The target is a bacterial GCN5-related N-acetyltransferase.

Target sequence: MEIQMMQKGHILWDKTILFAQSCSWKAGSYLAERMKVNAFKDWERVVAAIENENIIGYCTLSEKDELSEEYEYSPFIGFVFVDEQHRGKRISEKMIQHILSYAKSIGFRTVYIMSGEQGLYEKYGFEKIGDFHTIYGTKDQLFHISL

Starting minibinder: MRIRLRITLGREPPEFEDEDDPVERSLVEVEIIDDDGNELFKINVYLTRSGRYVVRLSNGGYRLLKRRESDIEDAARELYLLVLRIVYKFDDER

Predicted complex (target, then binder):
Amino acid sequence: MEIQMMQKGHILWDKTILFAQSCSWKAGSYLAERMKVNAFKDWERVVAAIENENIIGYCTLSEKDELSEEYEYSPFIGFVFVDEQHRGKRISEKMIQHILSYAKSIGFRTVYIMSGEQGLYEKYGFEKIGDFHTIYGTKDQLFHISL
Amino acid sequence: MRIRLRITLGREPPEFEDEDDPVERSLVEVEIIDDDGNELFKINVYLTRSGRYVVRLSNGGYRLLKRRESDIEDAARELYLLVLRIVYKFDDER
Repeated sequence: MEIQMMQKGHILWDKTILFAQSCSWKAGSYLAERMKVNAFKDWERVVAAIENENIIGYCTLSEKDELSEEYEYSPFIGFVFVDEQHRGKRISEKMIQHILSYAKSIGFRTVYIMSGEQGLYEKYGFEKIGDFHTIYGTKDQLFHISL
Repeated sequence: MRIRLRITLGREPPEFEDEDDPVERSLVEVEIIDDDGNELFKINVYLTRSGRYVVRLSNGGYRLLKRRESDIEDAARELYLLVLRIVYKFDDER
């Protein structure tokens, strides 16, 4: 199993678009469209997990996520997805560890996740800092981790 | 629930504005509506006095996000992705 951090032009960029578009999570279709139009800053990344030359999961590092603009927390790990047949193997943890190392290397001191998951990100070393407004007007958990 | 869009060329100034760089002109308004015609969200694109583009998402009059872009291509891309994000969110939840 291999982790690849990518920008547009990466050899796996288009394959990751197709995977995100066709995967079981409909939010992947949004990520696929974002990749097609390359709506990423130069430091933002799409990350893929690869096994036997197949994409089996993805996530992102981005300036913004679903957090309301009334808050200034950044950057975010988002769009965390692992193929159903590969779940329970901590693949999302491995992708996240790769992102955290990268984020630290480019000068970030804290990384955030907004998610409804119970217990998952705590297991990965994140700490819940509260429930915060989303861009949809709802509330969700906000996690952080110090680098 | 089905999502429909109503797109109107902007005519009205924003209800709220940034004192430091006020909106000069409303460009486009996208209403995101349900099957009954109720507004779920509204996206407005404005041009400011300094020539920047403001893409603003709101719900029931509340400002849920505001992004300021430096050119029209970035503003158009933001609008496109915002509409898609909302559509996929509701489709996934419904």

Every structure and binding effect described here is a computed prediction, not a measurement.

## Mutant 1

F41I, L57W, L64N and R67Y, all in binder strands, are predicted to impair binding relative to the parent sequence, here the starting design. Trp57 adds a hydrogen bond to the backbone of target Ile135, but positions 41 and 64 let go of target Tyr136, and Asn64 also leaves Ile135. Tyr67 cannot replace arginine's salt bridge to target Glu69. These losses probably outweigh the gain.

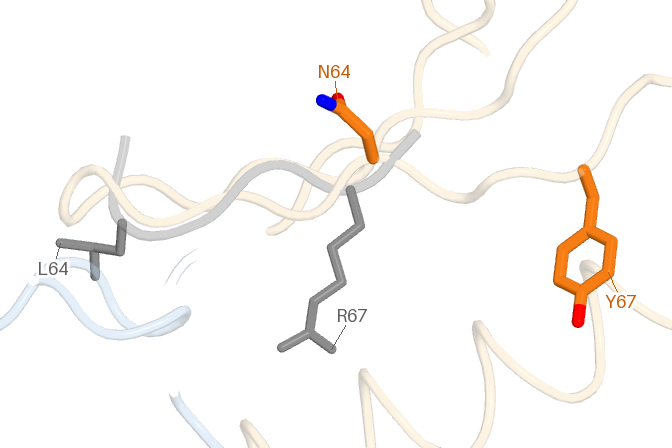
L64N and R67Y, with the old binder overlaid on the new pose and no target residue near enough to draw; close-ups show old side chains gray, new ones orange and target residues blue. Here and below, any dashes link polar atoms that lie close in one sampled model; the text follows the consensus of the predictions, so the two can differ.

## Mutant 2

With strand mutations F41S and K66G and helix mutations L81I and R85K, predicted affinity decreases sharply. No reliable binding arrangement emerges. In the parent sequence, Phe41 covers target Tyr136, Leu81 rests against target Tyr30, Arg34 and Val37, and Arg85 pairs with target Asp65, so several supports are disturbed at once.

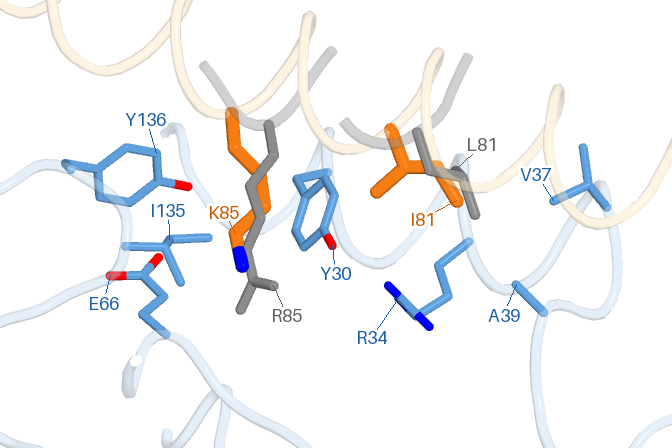
R85K and L81I with target Tyr30, Arg34, Val37, Glu66, Ile135 and Tyr136.

## Mutant 3

N59R and L65R, on neighboring strands, leave predicted affinity essentially unchanged, and neither is kept. Arg59 hydrogen-bonds to the backbone of target Tyr136, which asparagine only grazes. Arg65 stays against target Glu69 but loses leucine's hydrophobic contact with Ile135. The effects may cancel.

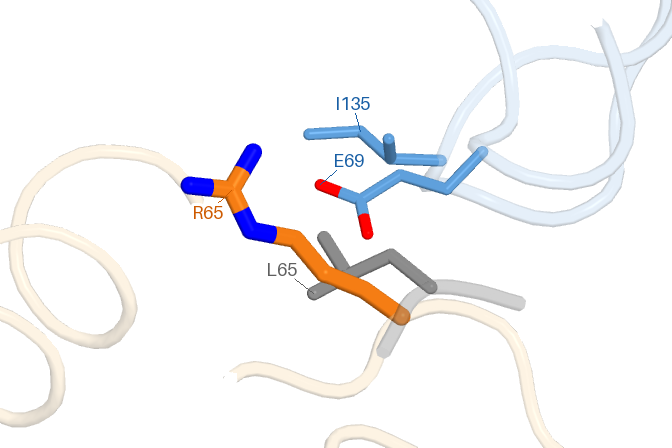
L65R with target Glu69 and Ile135.

## Mutant 4

The predicted effect of L81D and Y88P, both in the binder helix, is strongly negative. The complex cannot be modelled with confidence. Aspartate puts a charge where leucine meets target Tyr30 and Val37, while proline removes the ring lying against target Ser29 and Tyr30 and may distort the helix.

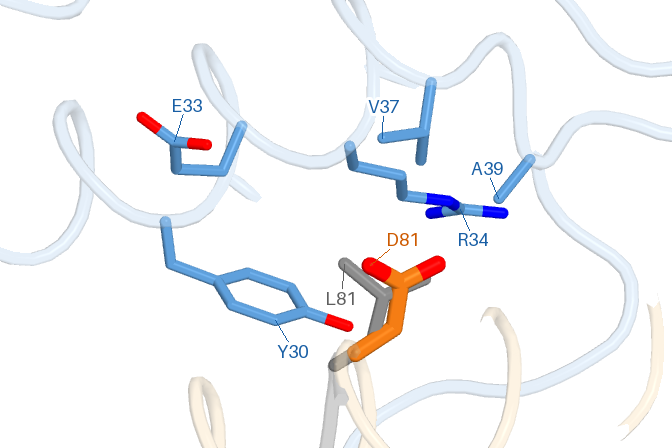
L81D overlaid on the earlier design's pose, with target Tyr30, Glu33, Arg34, Val37 and Ala39.

## Mutant 5

K66R in the fifth strand and Y80G in the helix perform about as well as the parent sequence in silico and are not retained. Position 66 gains a backbone hydrogen bond to target Glu69, and binder Asp92 a salt bridge to target Lys26. Tyr80's hydrogen bond to target Glu33 disappears, so it is either dispensable or compensated.

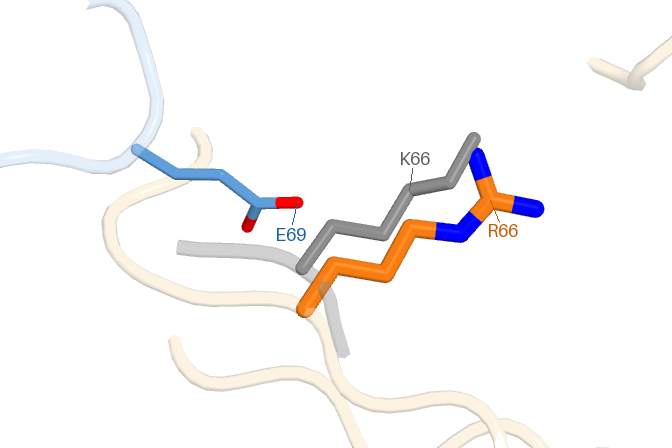
K66R with target Glu69.

## Mutant 6

Combining F41M (strand), L84A and R85Q (helix) and D92P (loop) is predicted to impair binding. Gln85 hydrogen-bonds to target Tyr30 and Tyr136 but gives up the salt bridge to Asp65. Met41 loses target Tyr136, Ala84 trades target Glu33 for Tyr30, and Pro92 only brushes target Lys26. Neutral hydrogen bonds apparently do not cover these losses.

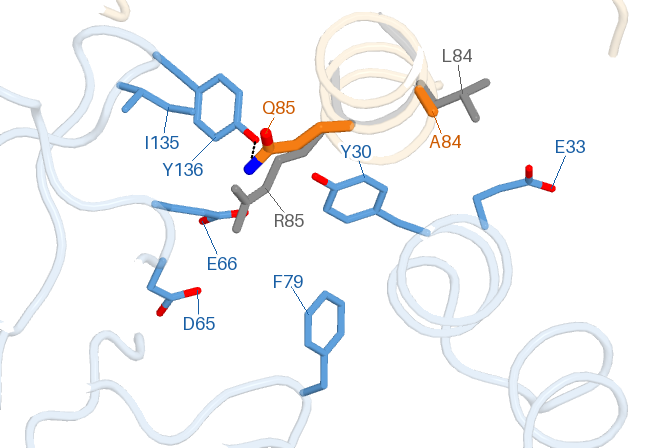
R85Q and L84A with target Tyr30, Glu33, Asp65, Glu66, Ile135 and Tyr136.

## Mutant 7

With the strand mutations R25G and N59R, predicted affinity increases, and this mutant becomes the parent sequence. The contacts offer little explanation: position 25 has no lasting target contact, and Arg59, like asparagine, only skims target Tyr136. Elsewhere, binder Lys66 gains a backbone hydrogen bond to target Glu69, while binder Leu57 leaves target Ile135.

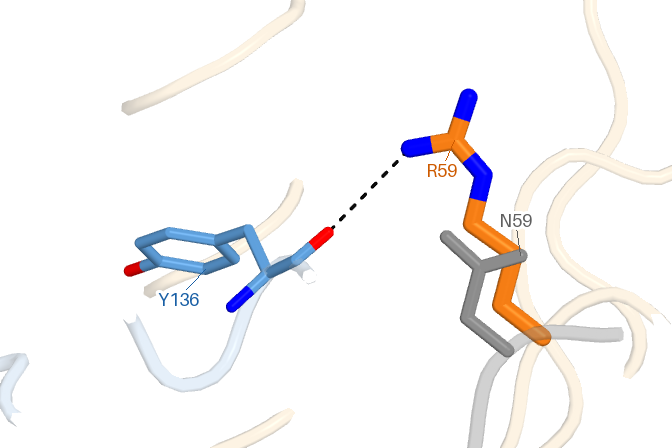
N59R with target Tyr136.

## Mutant 8

The strand mutation L65R, paired with I86V in the helix, underperforms in silico. Position 86 remains at the fringe of target Tyr136, while position 65 again loses target Ile135. Although binder Arg85 picks up Ile135 and the backbone of target Asp65, leucine seems the better partner for this hydrophobic spot.

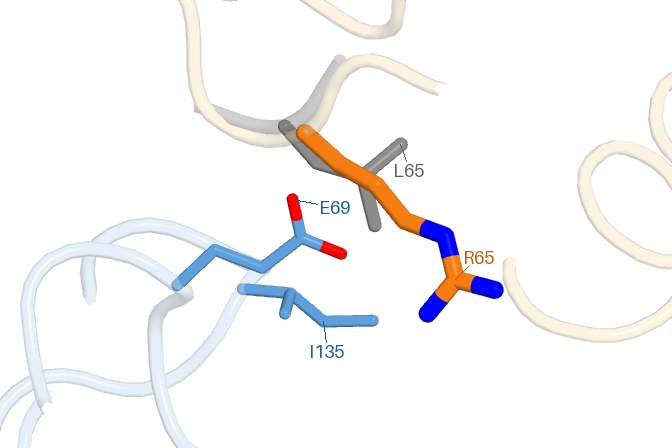
L65R with target Glu69 and Ile135.

## Mutant 9

L81D in the helix and D91Y in the following loop are predicted to impair binding severely. Asp81 forms a hydrogen bond to target Tyr30 and a salt bridge to Arg34, but loses Val37. Tyr91 drops a backbone hydrogen bond to target Lys26. The binder shifts, and its Leu65, Lys66 and Arg77 lose contacts, suggesting that polar pairing cannot replace leucine's fit.

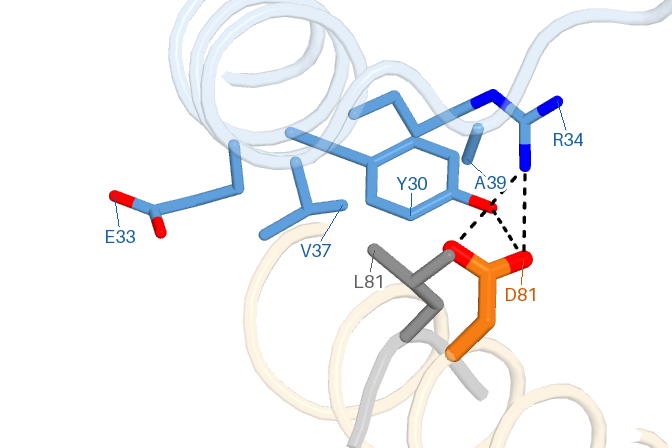
L81D with target Tyr30, Glu33, Arg34, Val37 and Ala39.

## Mutant 10

F41L, L64T, K66R and E69F, all in binder strands, are predicted to improve binding and are carried into the new parent sequence. Thr64 gives up target Tyr136 but stays against Ile135, hydrogen-bonds to its backbone, and pairs backbone to backbone with target Glu69. Leu41 preserves contact with Tyr136, Arg66 keeps the bond to Glu69, and position 69 of the binder remains uninvolved.

Binder Leu57, Arg59 and Tyr62 also engage target Ile135, Gly137 and Glu70, respectively. A closer fit along the strands is a plausible cause, though no single mutation can be credited.

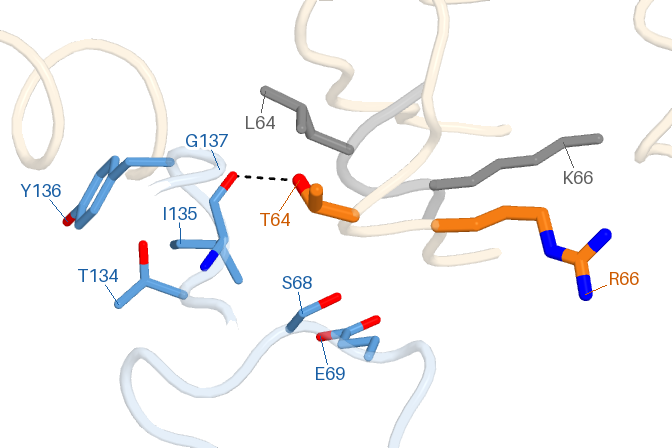
L64T and K66R with target Ser68, Glu69, Thr134, Ile135, Tyr136 and Gly137.

## Mutant 11

Predicted affinity decreases steeply with L57M and R67M (strands), Y88W (helix) and R94S (C-terminus). Met57 keeps target Ile135, Trp88 extends tyrosine's contacts to target Glu33, and Ser94 removes a positive charge near target Lys26. The likelier harm is that Met67 loses target Lys64 and the salt bridge to Glu69, even though binder Arg63 forms a substitute.

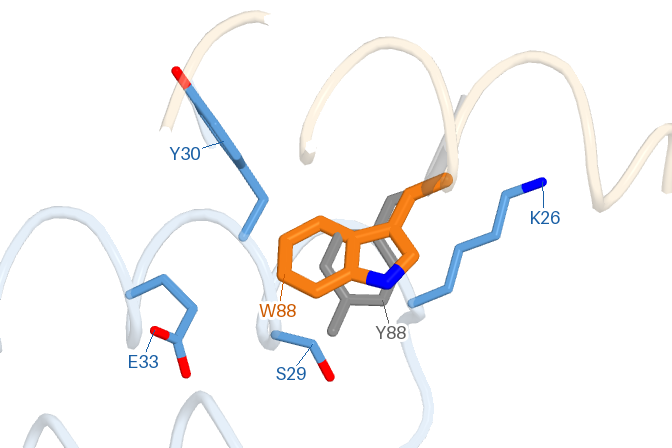
Y88W with target Lys26, Ser29, Tyr30 and Glu33.

## Mutant 12

For L65R and R66K, adjacent in the fifth strand, the predicted effect is strongly negative. Arg65 keeps target Glu69 and Ile135 this time and bonds to the backbone of Asp65, while Lys66 preserves its backbone bond. Binder Arg67 no longer nestles against target Lys64 and Glu69, but the contacts hardly explain so large a drop.

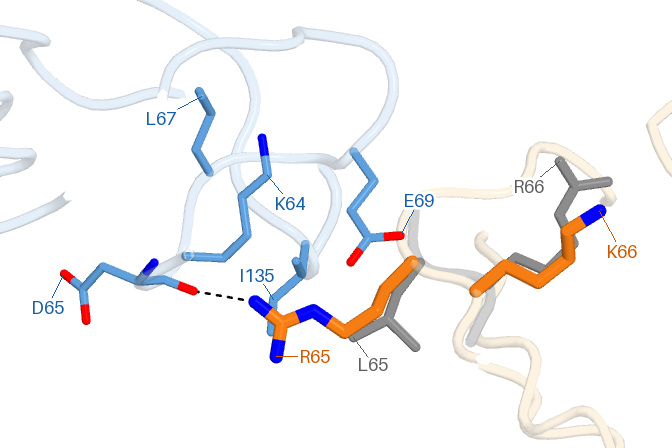
L65R and R66K with target Lys64, Asp65, Leu67, Glu69 and Ile135.

## Mutant 13

Strand mutations L57M, R59E and R66K, together with R85W in the helix, underperform badly in silico. Trp85 spreads across target Ala27, Tyr30, Glu66, Phe79 and Tyr136 and adds hydrogen bonds, yet forfeits arginine's salt bridges to Asp65 and Glu66. Glu59 loses the bond to the backbone of target Tyr136, while Met57 and Lys66 retain their partners. Removing positive charge near acidic target residues may cost more than the ring gains.

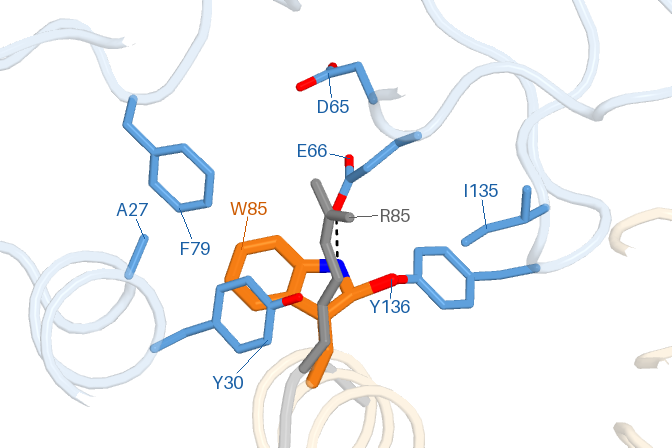
R85W with target Ala27, Tyr30, Asp65, Glu66, Phe79 and Tyr136.

## Mutant 14

R66K in the strand, with L81G, L84V and I86W in the helix, is predicted to impair binding greatly. Gly81 has no side chain to fill leucine's place against the target helix, and Val84 loses target Glu33. Trp86 bonds to the backbone of target Tyr136, but the binder moves, perhaps for lack of helix support, and its Tyr62 leaves target Glu70.

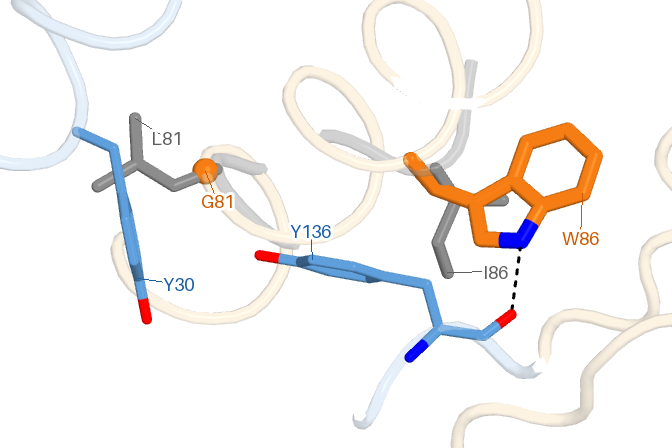
L81G and I86W with target Tyr30 and Tyr136, the old binder overlaid on the new pose.

## Mutant 15

The helix mutations Y80K, L84W, K89W and F90I produce a large decrease in predicted affinity. Lys80 turns a hydrogen bond with target Glu33 into a salt bridge, but Trp84 loses that residue. Trp89 keeps target Tyr136 without lysine's salt bridge to Glu66, and Ile90 no longer reaches Tyr136. Added bulk appears a poor exchange for these contacts.

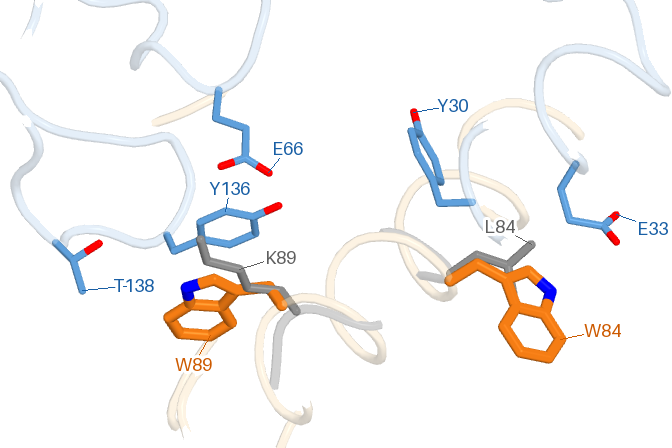
K89W and L84W with target Tyr30, Glu33, Glu66, Tyr136 and Thr138.

## Mutant 16

T64V and R67I (strand), Y88I (helix) and R94M (C-terminus) have a negative predicted effect. Valine matches threonine's shape but lacks its hydroxyl, and the hydrogen bond to the backbone of target Ile135 vanishes. Ile67 loses the salt bridge to target Glu69, Ile88 exchanges target Ser29 for Lys26, and Met94 makes little contact. The lost polar bonds probably contribute.

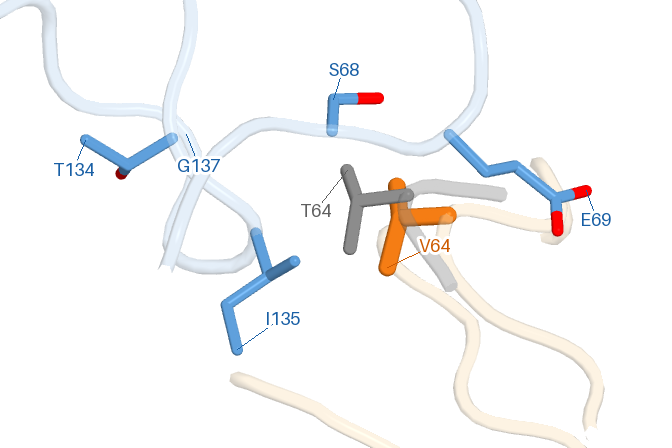
T64V with target Ser68, Glu69, Thr134, Ile135 and Gly137.

## What the target wants

Mutant 10 is the best design overall. It carries R25G, F41L, N59R, L64T, K66R and E69F, and far outperforms the start in silico, with a confidently modelled interface.

Final sequence: MRIRLRITLGREPPEFEDEDDPVEGSLVEVEIIDDDGNELLKINVYLTRSGRYVVRLSRGGYRTLRRRFSDIEDAARELYLLVLRIVYKFDDER

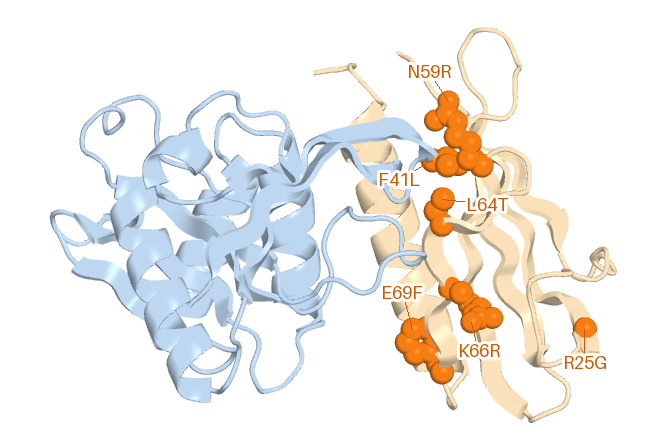
The whole final complex, with the target pale blue, the binder pale orange and side chains that differ from the start as orange spheres.

The predictions favor a binder helix with leucine at 81 and 84 and tyrosine at 88, lying along target Ser29 to Val37. Around target Ile135 and Tyr136, they favor hydrophobic binder residues: Leu41, Leu57, Leu65, Ile86 and Phe90. The target's acidic loop suits positive side chains, with binder Arg85 facing Asp65 and Glu66, Lys89 facing Glu66, and Arg67 facing Glu69. Binder Thr64 and Arg59 supply hydrogen bonds to the target backbone, and position 66 bonds through its own.

The predictions argue against shrinking or charging Leu81, putting arginine at 65, or exchanging the salt bridges for neutral side chains, even large ones that touch more of the target. Because every mutant combines mutations, these preferences remain inferences, best supported at 67, 81 and 85, where varied replacements all accompany lower predicted affinity.